A helical minibinder against a Sulfitobacter CENP-V/GFA domain-containing protein

Target sequence: MSEQIELSGNCMCGAVTVTATASDPVLRACHCEMCRQHNSFAFVNIQTDADSIKISGPVKVFKSSDWAQRAFCETCGSTLWCGMQHDGSRNLAAGLFPDLGGAKMVQEYFSDDCLIGDGFAGDHQKLTRQETFALFAPSEGDNQ

Starting binder sequence: GKSFEEQLREKREMMRQMMREYEEFLEEHKDDPNSPETKRKENEFAEAFAIFKRSYQNFLAANGQ

The two are predicted to dock like this:
Amino acid sequence: MSEQIELSGNCMCGAVTVTATASDPVLRACHCEMCRQHNSFAFVNIQTDADSIKISGPVKVFKSSDWAQRAFCETCGSTLWCGMQHDGSRNLAAGLFPDLGGAKMVQEYFSDDCLIGDGFAGDHQKLTRQETFALFAPSEGDNQ
Amino acid sequence: GKSFEEQLREKREMMRQMMREYEEFLEEHKDDPNSPETKRKENEFAEAFAIFKRSYQNFLAANGQ
Repeated sequence: MSEQIELSGNCMCGAVTVTATASDPVLRACHCEMCRQHNSFAFVNIQTDADSIKISGPVKVFKSSDWAQRAFCETCGSTLWCGMQHDGSRNLAAGLFPDLGGAKMVQEYFSDDCLIGDGFAGDHQKLTRQETFALFAPSEGDNQ
Repeated sequence: GKSFEEQLREKREMMRQMMREYEEFLEEHKDDPNSPETKRKENEFAEAFAIFKRSYQNFLAANGQ
């Protein structure tokens, strides 16, 4: 029997509510320029079970590129999530939730784009731009 | 719904398509790699890759992979 945590949060004005469950709740940060523009500094998400996400209220979605989209509360501007257009994935902004169930930061992407140098405190991986691209780049070991 | 194997195939094909488009972009902009548009496009690919890779890893882990 798996143990899940339940997440419940809202935007600044309360008009958008978000619930989800998380079987493996970890935090990740992205310091790339688009994430900084969306979130003031970094986009920190909490990993959730994708099929469990429920969102209600005035959500506005901006297609930020051919692949990605970003969401915020239409009423108050609070950042909600970013995701892929093609699969409807939604990486929820961790700041929406007053209780993260003890989730820990496990990775920071594009850490050399971080404006203050060091990112978040901790011993987790902090990947440069080059290292972040290397995680995604195809390898001869990937299935055809 | 779709089976695990069908979903896996679709995710792998999406990853291949994203990489083809990224490689085309790099070739198209090899002579002006520091222009504002080139850097914006690179950041768009970078963020898209990071979002996709996380979704893919969670999909694998959720299915015992």

The site on this CENP-V/GFA protein combines hydrophobic residues, including Trp67, Met84, Phe133 and Phe136, with polar ones such as Asn45, Arg70 and Arg129. The 65-residue binder lays two helices across it. All structures are models, and computation rather than experiment decides whether a mutation strengthens, weakens or maintains binding. Each design is a mutant of the best binder so far, the incumbent, and is compared with it. Mutations carry forward only when a design replaces the incumbent.

K39R changes a lysine in the binder's second helix that has no steady contact with the target. Computed binding is about the same. The arginine forms a salt bridge with the target's Glu33, perhaps too exposed to water to add much.

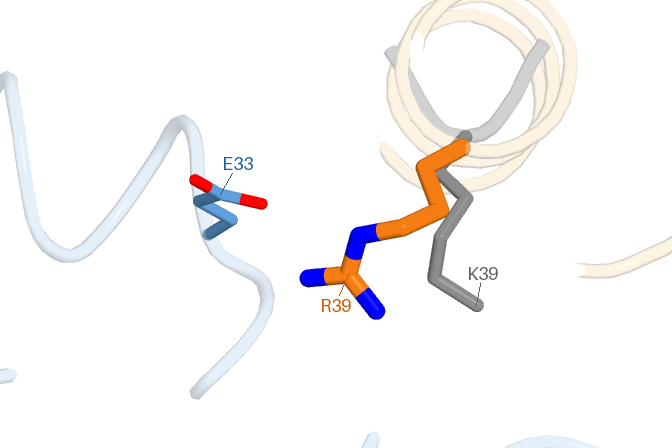
K39R beside target Glu33, with the old side chain gray, the new one orange and target residues blue. In every panel, a dashed line is a polar contact in that particular model; the text goes by what most predictions agree on, which may be fewer bonds.

I51P replaces a second-helix isoleucine that rests on the target's Cys82, Gly83 and Met84. Predicted affinity decreases. The binder cannot be placed reliably, probably because proline, lacking a backbone amide hydrogen, disrupts the helix.

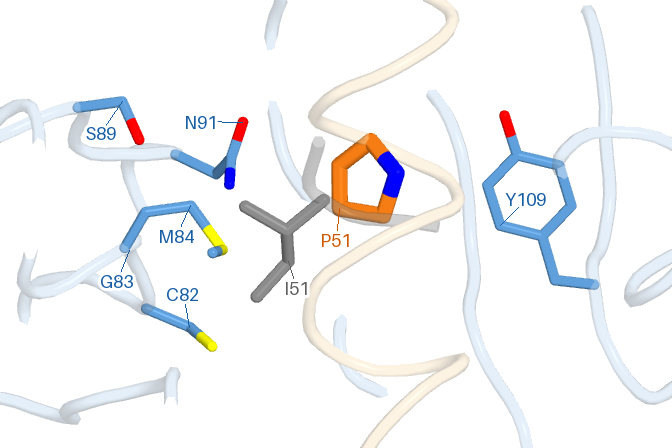
I51P with target Cys82, Gly83 and Met84.

E47L, one turn away, replaces a glutamate that forms a salt bridge with the target's Arg70. The calculation disfavors it. No dependable bound model emerges, but leaving that arginine without a polar partner is a plausible cost.

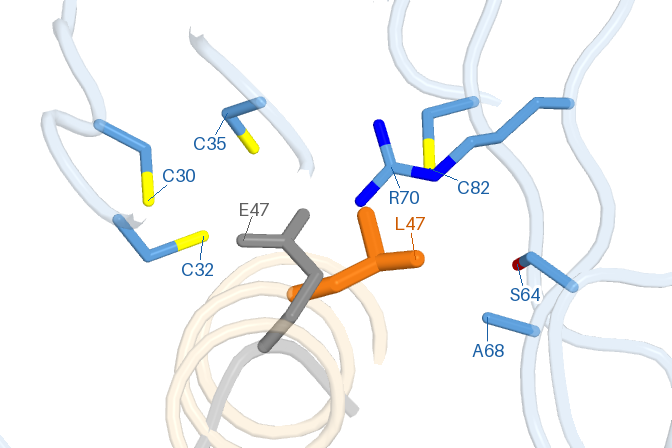
E47L with target Ser64 and Arg70.

R12T, E42D and A48P come together. In the binder, first-helix Arg12 grazes target Asn143, while second-helix Glu42 pairs with target Arg129 and Ala48 lies against target Trp67. Computed binding goes down, and the bound arrangement is uncertain. A proline within the helix is the likeliest cause, though its effect is not isolated.

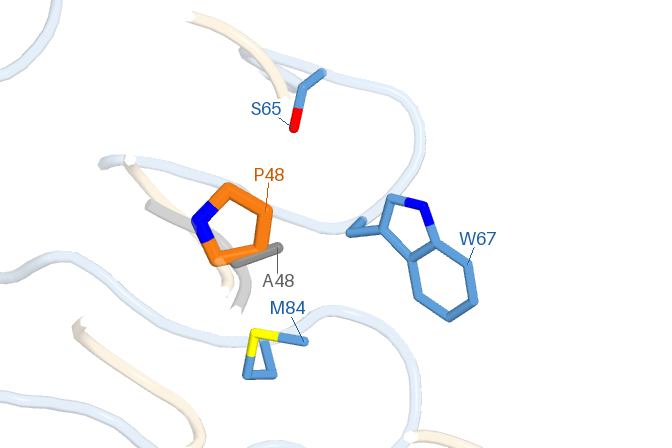
A48P with target Ser65, Trp67 and Met84.

R16E reverses the charge of a first-helix arginine that hydrogen-bonds to the backbone of target Gln144. Predicted affinity holds steady. The glutamate finds no lasting partner, suggesting that this bond to the target's tail matters little.

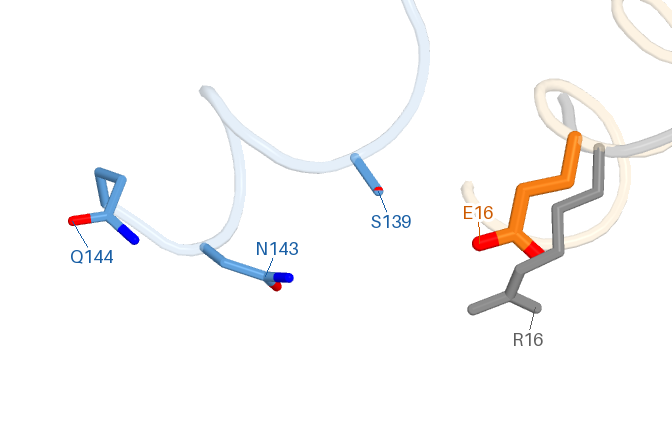
R16E with target Ser139, Asn143 and Gln144.

R16F, M18Y and R54E alter that same arginine, a first-helix methionine touching target Trp67 and Met84, and a second-helix arginine hydrogen-bonded to target Asn45. The modelled interaction is about as strong as before. Phe16 meets target Pro138 and Asp142, Tyr18 keeps the methionine's partners, and Glu54 hydrogen-bonds to target Asn45 and Asn91. The binder's Gln17 and Glu21 leave target Trp67, so gains and losses may cancel.

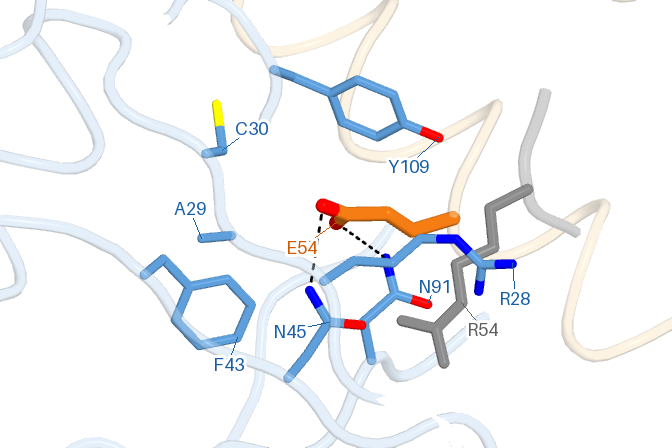
R54E with target Asn45, Asn91 and Tyr109.

M19W enlarges a first-helix residue lying on the target's Phe136, Ala137 and Pro138. The design is predicted to bind better and becomes the incumbent. Tryptophan touches the same residues, and its broad, rigid ring probably covers them more fully.

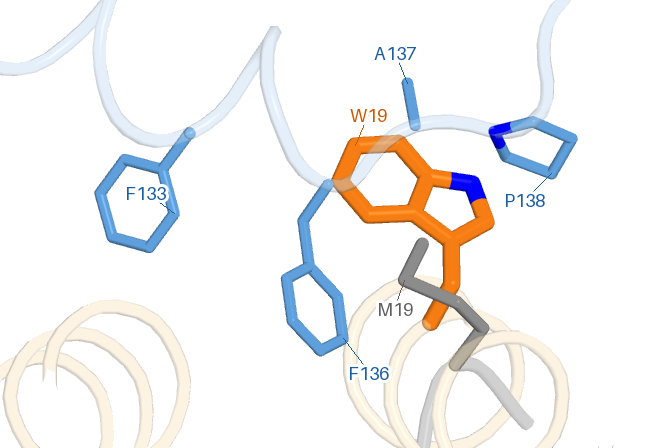
M19W with target Phe136, Ala137 and Pro138.

M18W makes the same substitution next door, where methionine contacts target Trp67 and Met84. The modelled interaction gets weaker. The ring keeps Trp67 but trades Met84 for the target's Phe133. Since tyrosine is tolerated here in combination, the difficulty may be tryptophan's greater bulk.

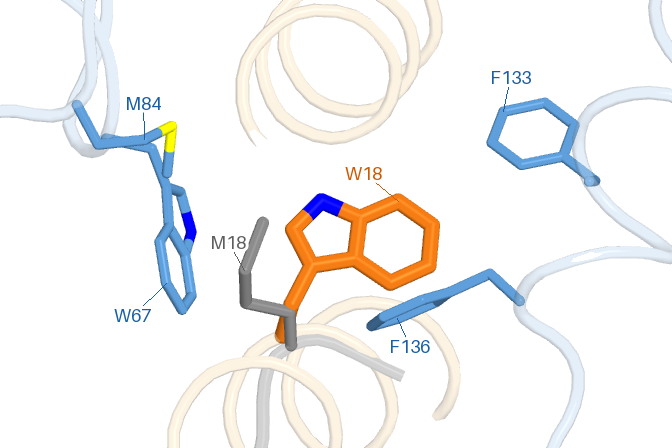
M18W with target Trp67, Met84 and Phe133.

M15K and R54F replace a first-helix methionine on target Phe136 and an arginine that now lies against target Arg28, Phe43 and Tyr109. Predicted affinity increases, and both mutations carry forward. Lys15 retains the Phe136 contact and hydrogen-bonds to the backbone of target Leu135. Phe54 keeps the arginine's neighbors and adds target Cys30, Asn45 and Asn91. A neutral ring plausibly suits this partly aromatic pocket better than a positive charge beside Arg28, although either mutation could be responsible.

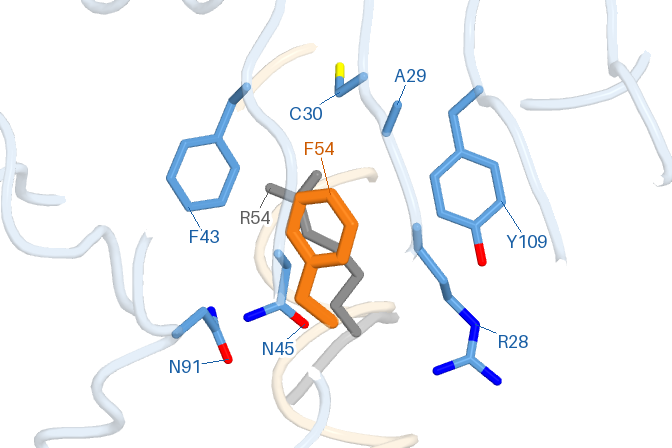
R54F with target Arg28, Cys30, Phe43 and Tyr109.

E42V replaces the glutamate paired with target Arg129. Computed binding is essentially unchanged. Valine only brushes the target's Arg129 and Phe133, so this salt bridge appears dispensable.

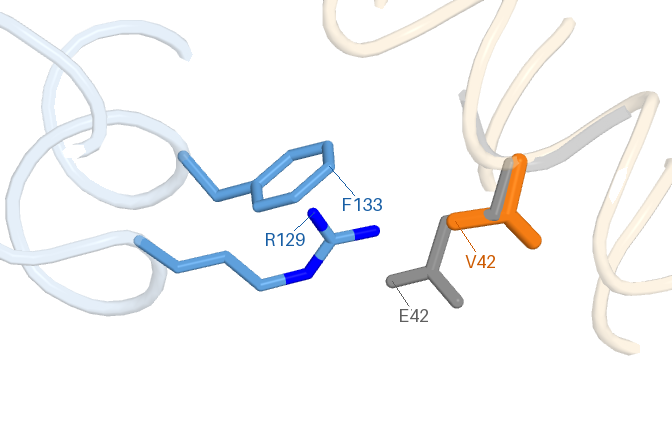
E42V with target Arg129 and Phe133.

L8K, E44Q and Q57N span both helices. Leu8 has no steady target contact, Glu44 touches target Met34 and Ser65, and Gln57 hydrogen-bonds to target Arg28. The calculation shows no clear preference. Lys8 stays free, Gln44 keeps the same neighbors, and Asn57 touches Arg28 without the hydrogen bond, so the packing seems largely preserved.

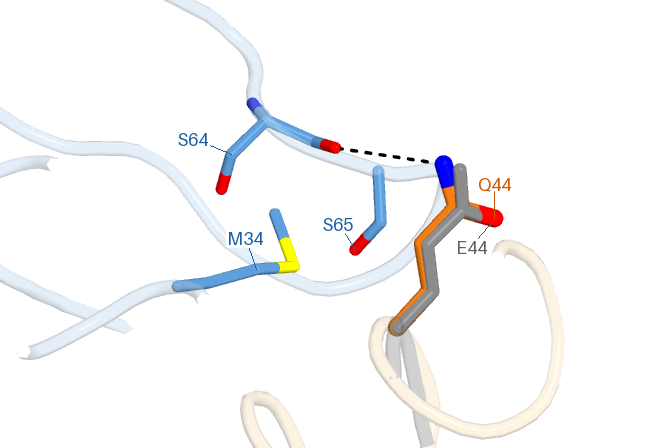
E44Q with target Met34, Ser64 and Ser65.

K53L changes a second-helix lysine lying against target Tyr109 and Phe136. Computed binding goes up, making this the incumbent. Leucine keeps both rings and also reaches target Leu135. It probably fits this hydrophobic patch without the cost of partly burying a charge.

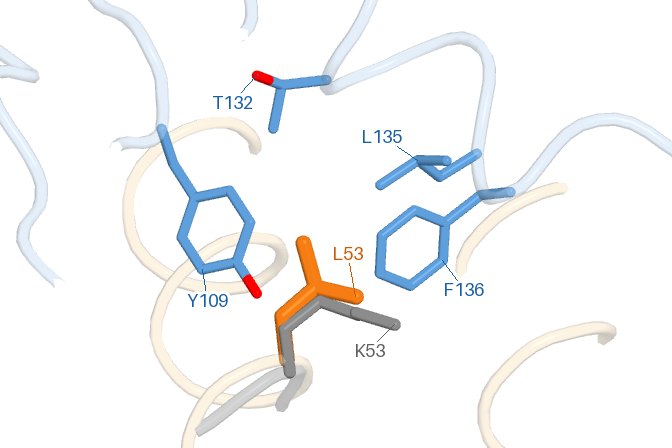
K53L with target Tyr109, Leu135 and Phe136.

M14E puts an acid in the first helix where methionine touches target Trp67 and His86. Predicted affinity stays level. Glutamate hydrogen-bonds to His86, but loses Trp67 and sits near the like charge of target Asp87, effects that may offset one another.

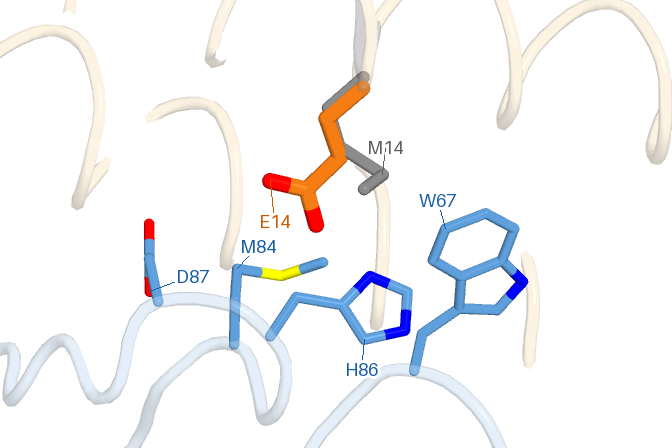
M14E with target Trp67, His86 and Asp87.

K11L, E47S and F54D alter a first-helix lysine paired with target Asp87, the glutamate bonded to target Ser64 and Arg70, and the phenylalanine in the pocket by target Phe43. This design is predicted to bind worse. Leu11 scarcely reaches Asp87, Ser47 offers Arg70 a hydrogen bond instead of a salt bridge, and Asp54 retains only target Arg28 and Asn45. Lost charge pairs and an underfilled pocket could both contribute.

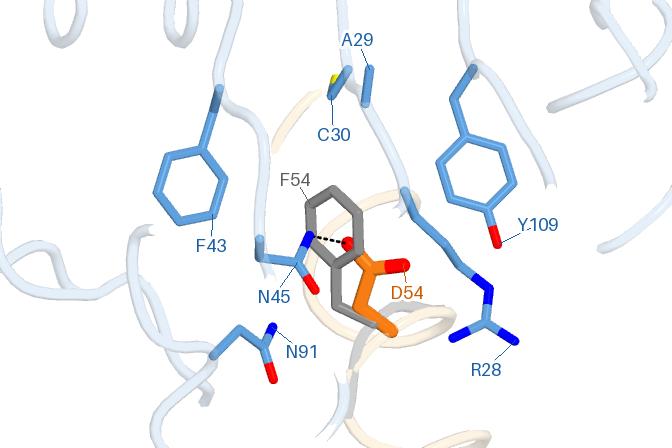
F54D with target Arg28, Phe43, Asn45 and Tyr109.

K11H, E47D and I51R change the same lysine and glutamate, along with the isoleucine on target Cys82, Gly83 and Met84. Modelled binding is comparable to the incumbent's. His11 only grazes target Asp87, but Asp47 preserves the bridge to target Arg70 and hydrogen-bonds to target Ser64 and Ser65. Arg51 lies along target Ala68, Cys82 and Gly83 despite the nearby charge of Arg70. This tolerance suggests that proline's problem at position 51 lies in the backbone.

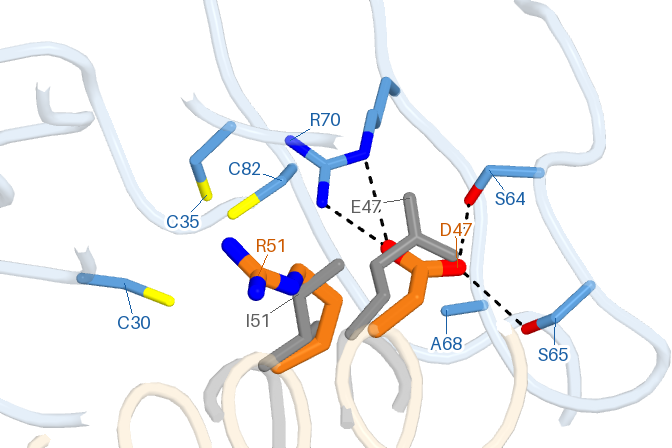
I51R and E47D with target Ser64, Ser65, Ala68, Arg70 and Cys82.

R12M, F45K and Q57N replace an arginine with no steady target contact, a second-helix phenylalanine skimming target Trp67 and Phe133, and the glutamine bonded to target Arg28. The modelled interaction gets stronger, and all three are kept. Met12 has no steady partner, Lys45 rests on Phe133, and Asn57 stays against Arg28 while hydrogen-bonding to target Tyr109. The binder's Glu21 also gains a hydrogen bond to target Trp67. No single mutation can be credited, particularly as Q57N also appears in an earlier, neutral combination.

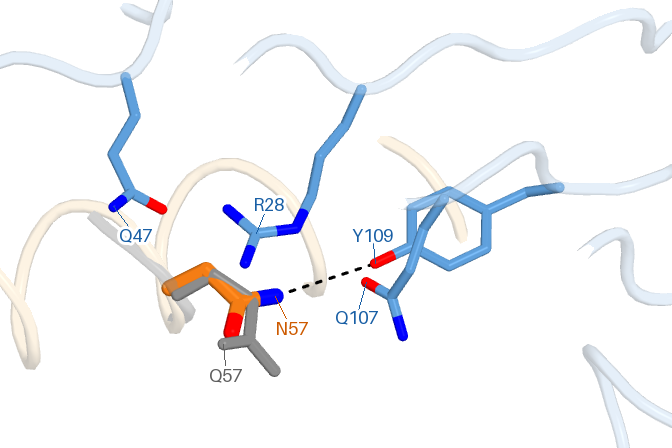
Q57N with target Arg28 and Tyr109.

This design is the best overall and is predicted to bind far better than the start. It carries R12M, M15K, M19W, F45K, K53L, R54F and Q57N.

Final binder sequence: GKSFEEQLREKMEMKRQMWREYEEFLEEHKDDPNSPETKRKENEKAEAFAIFLFSYNNFLAANGQ

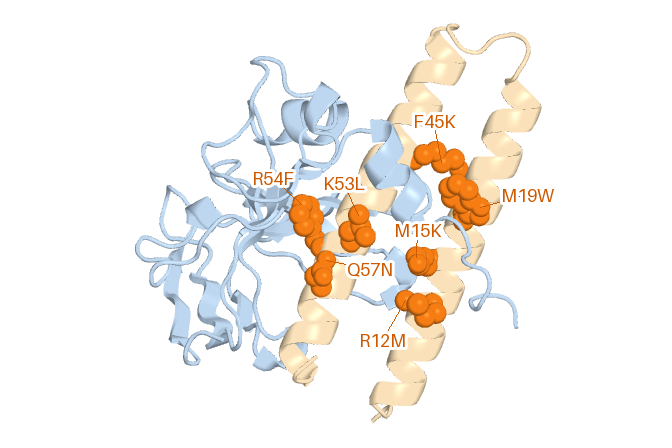
The final complex, with the target pale blue, the binder pale orange and side chains that differ from the start as orange spheres.

The predictions favor a binder that surrounds the target's Phe136 with hydrophobic side chains, notably tryptophan at position 19 and leucine at 53, alongside the binder's unchanged Phe49 and Phe52. They also favor phenylalanine at 54, in the pocket by target Phe43 and Tyr109, together with lysine at 15. Methionine suits position 18, isoleucine suits 51, and position 47 appears to need an acid facing target Arg70.

The calculation is largely indifferent to the changes of polar contacts tried at binder positions 14, 16, 39 and 42. It disfavors proline within the second helix, tryptophan at 18 and leucine at 47, as well as a small acid at 54 combined with loss of the salt bridges at 11 and 47.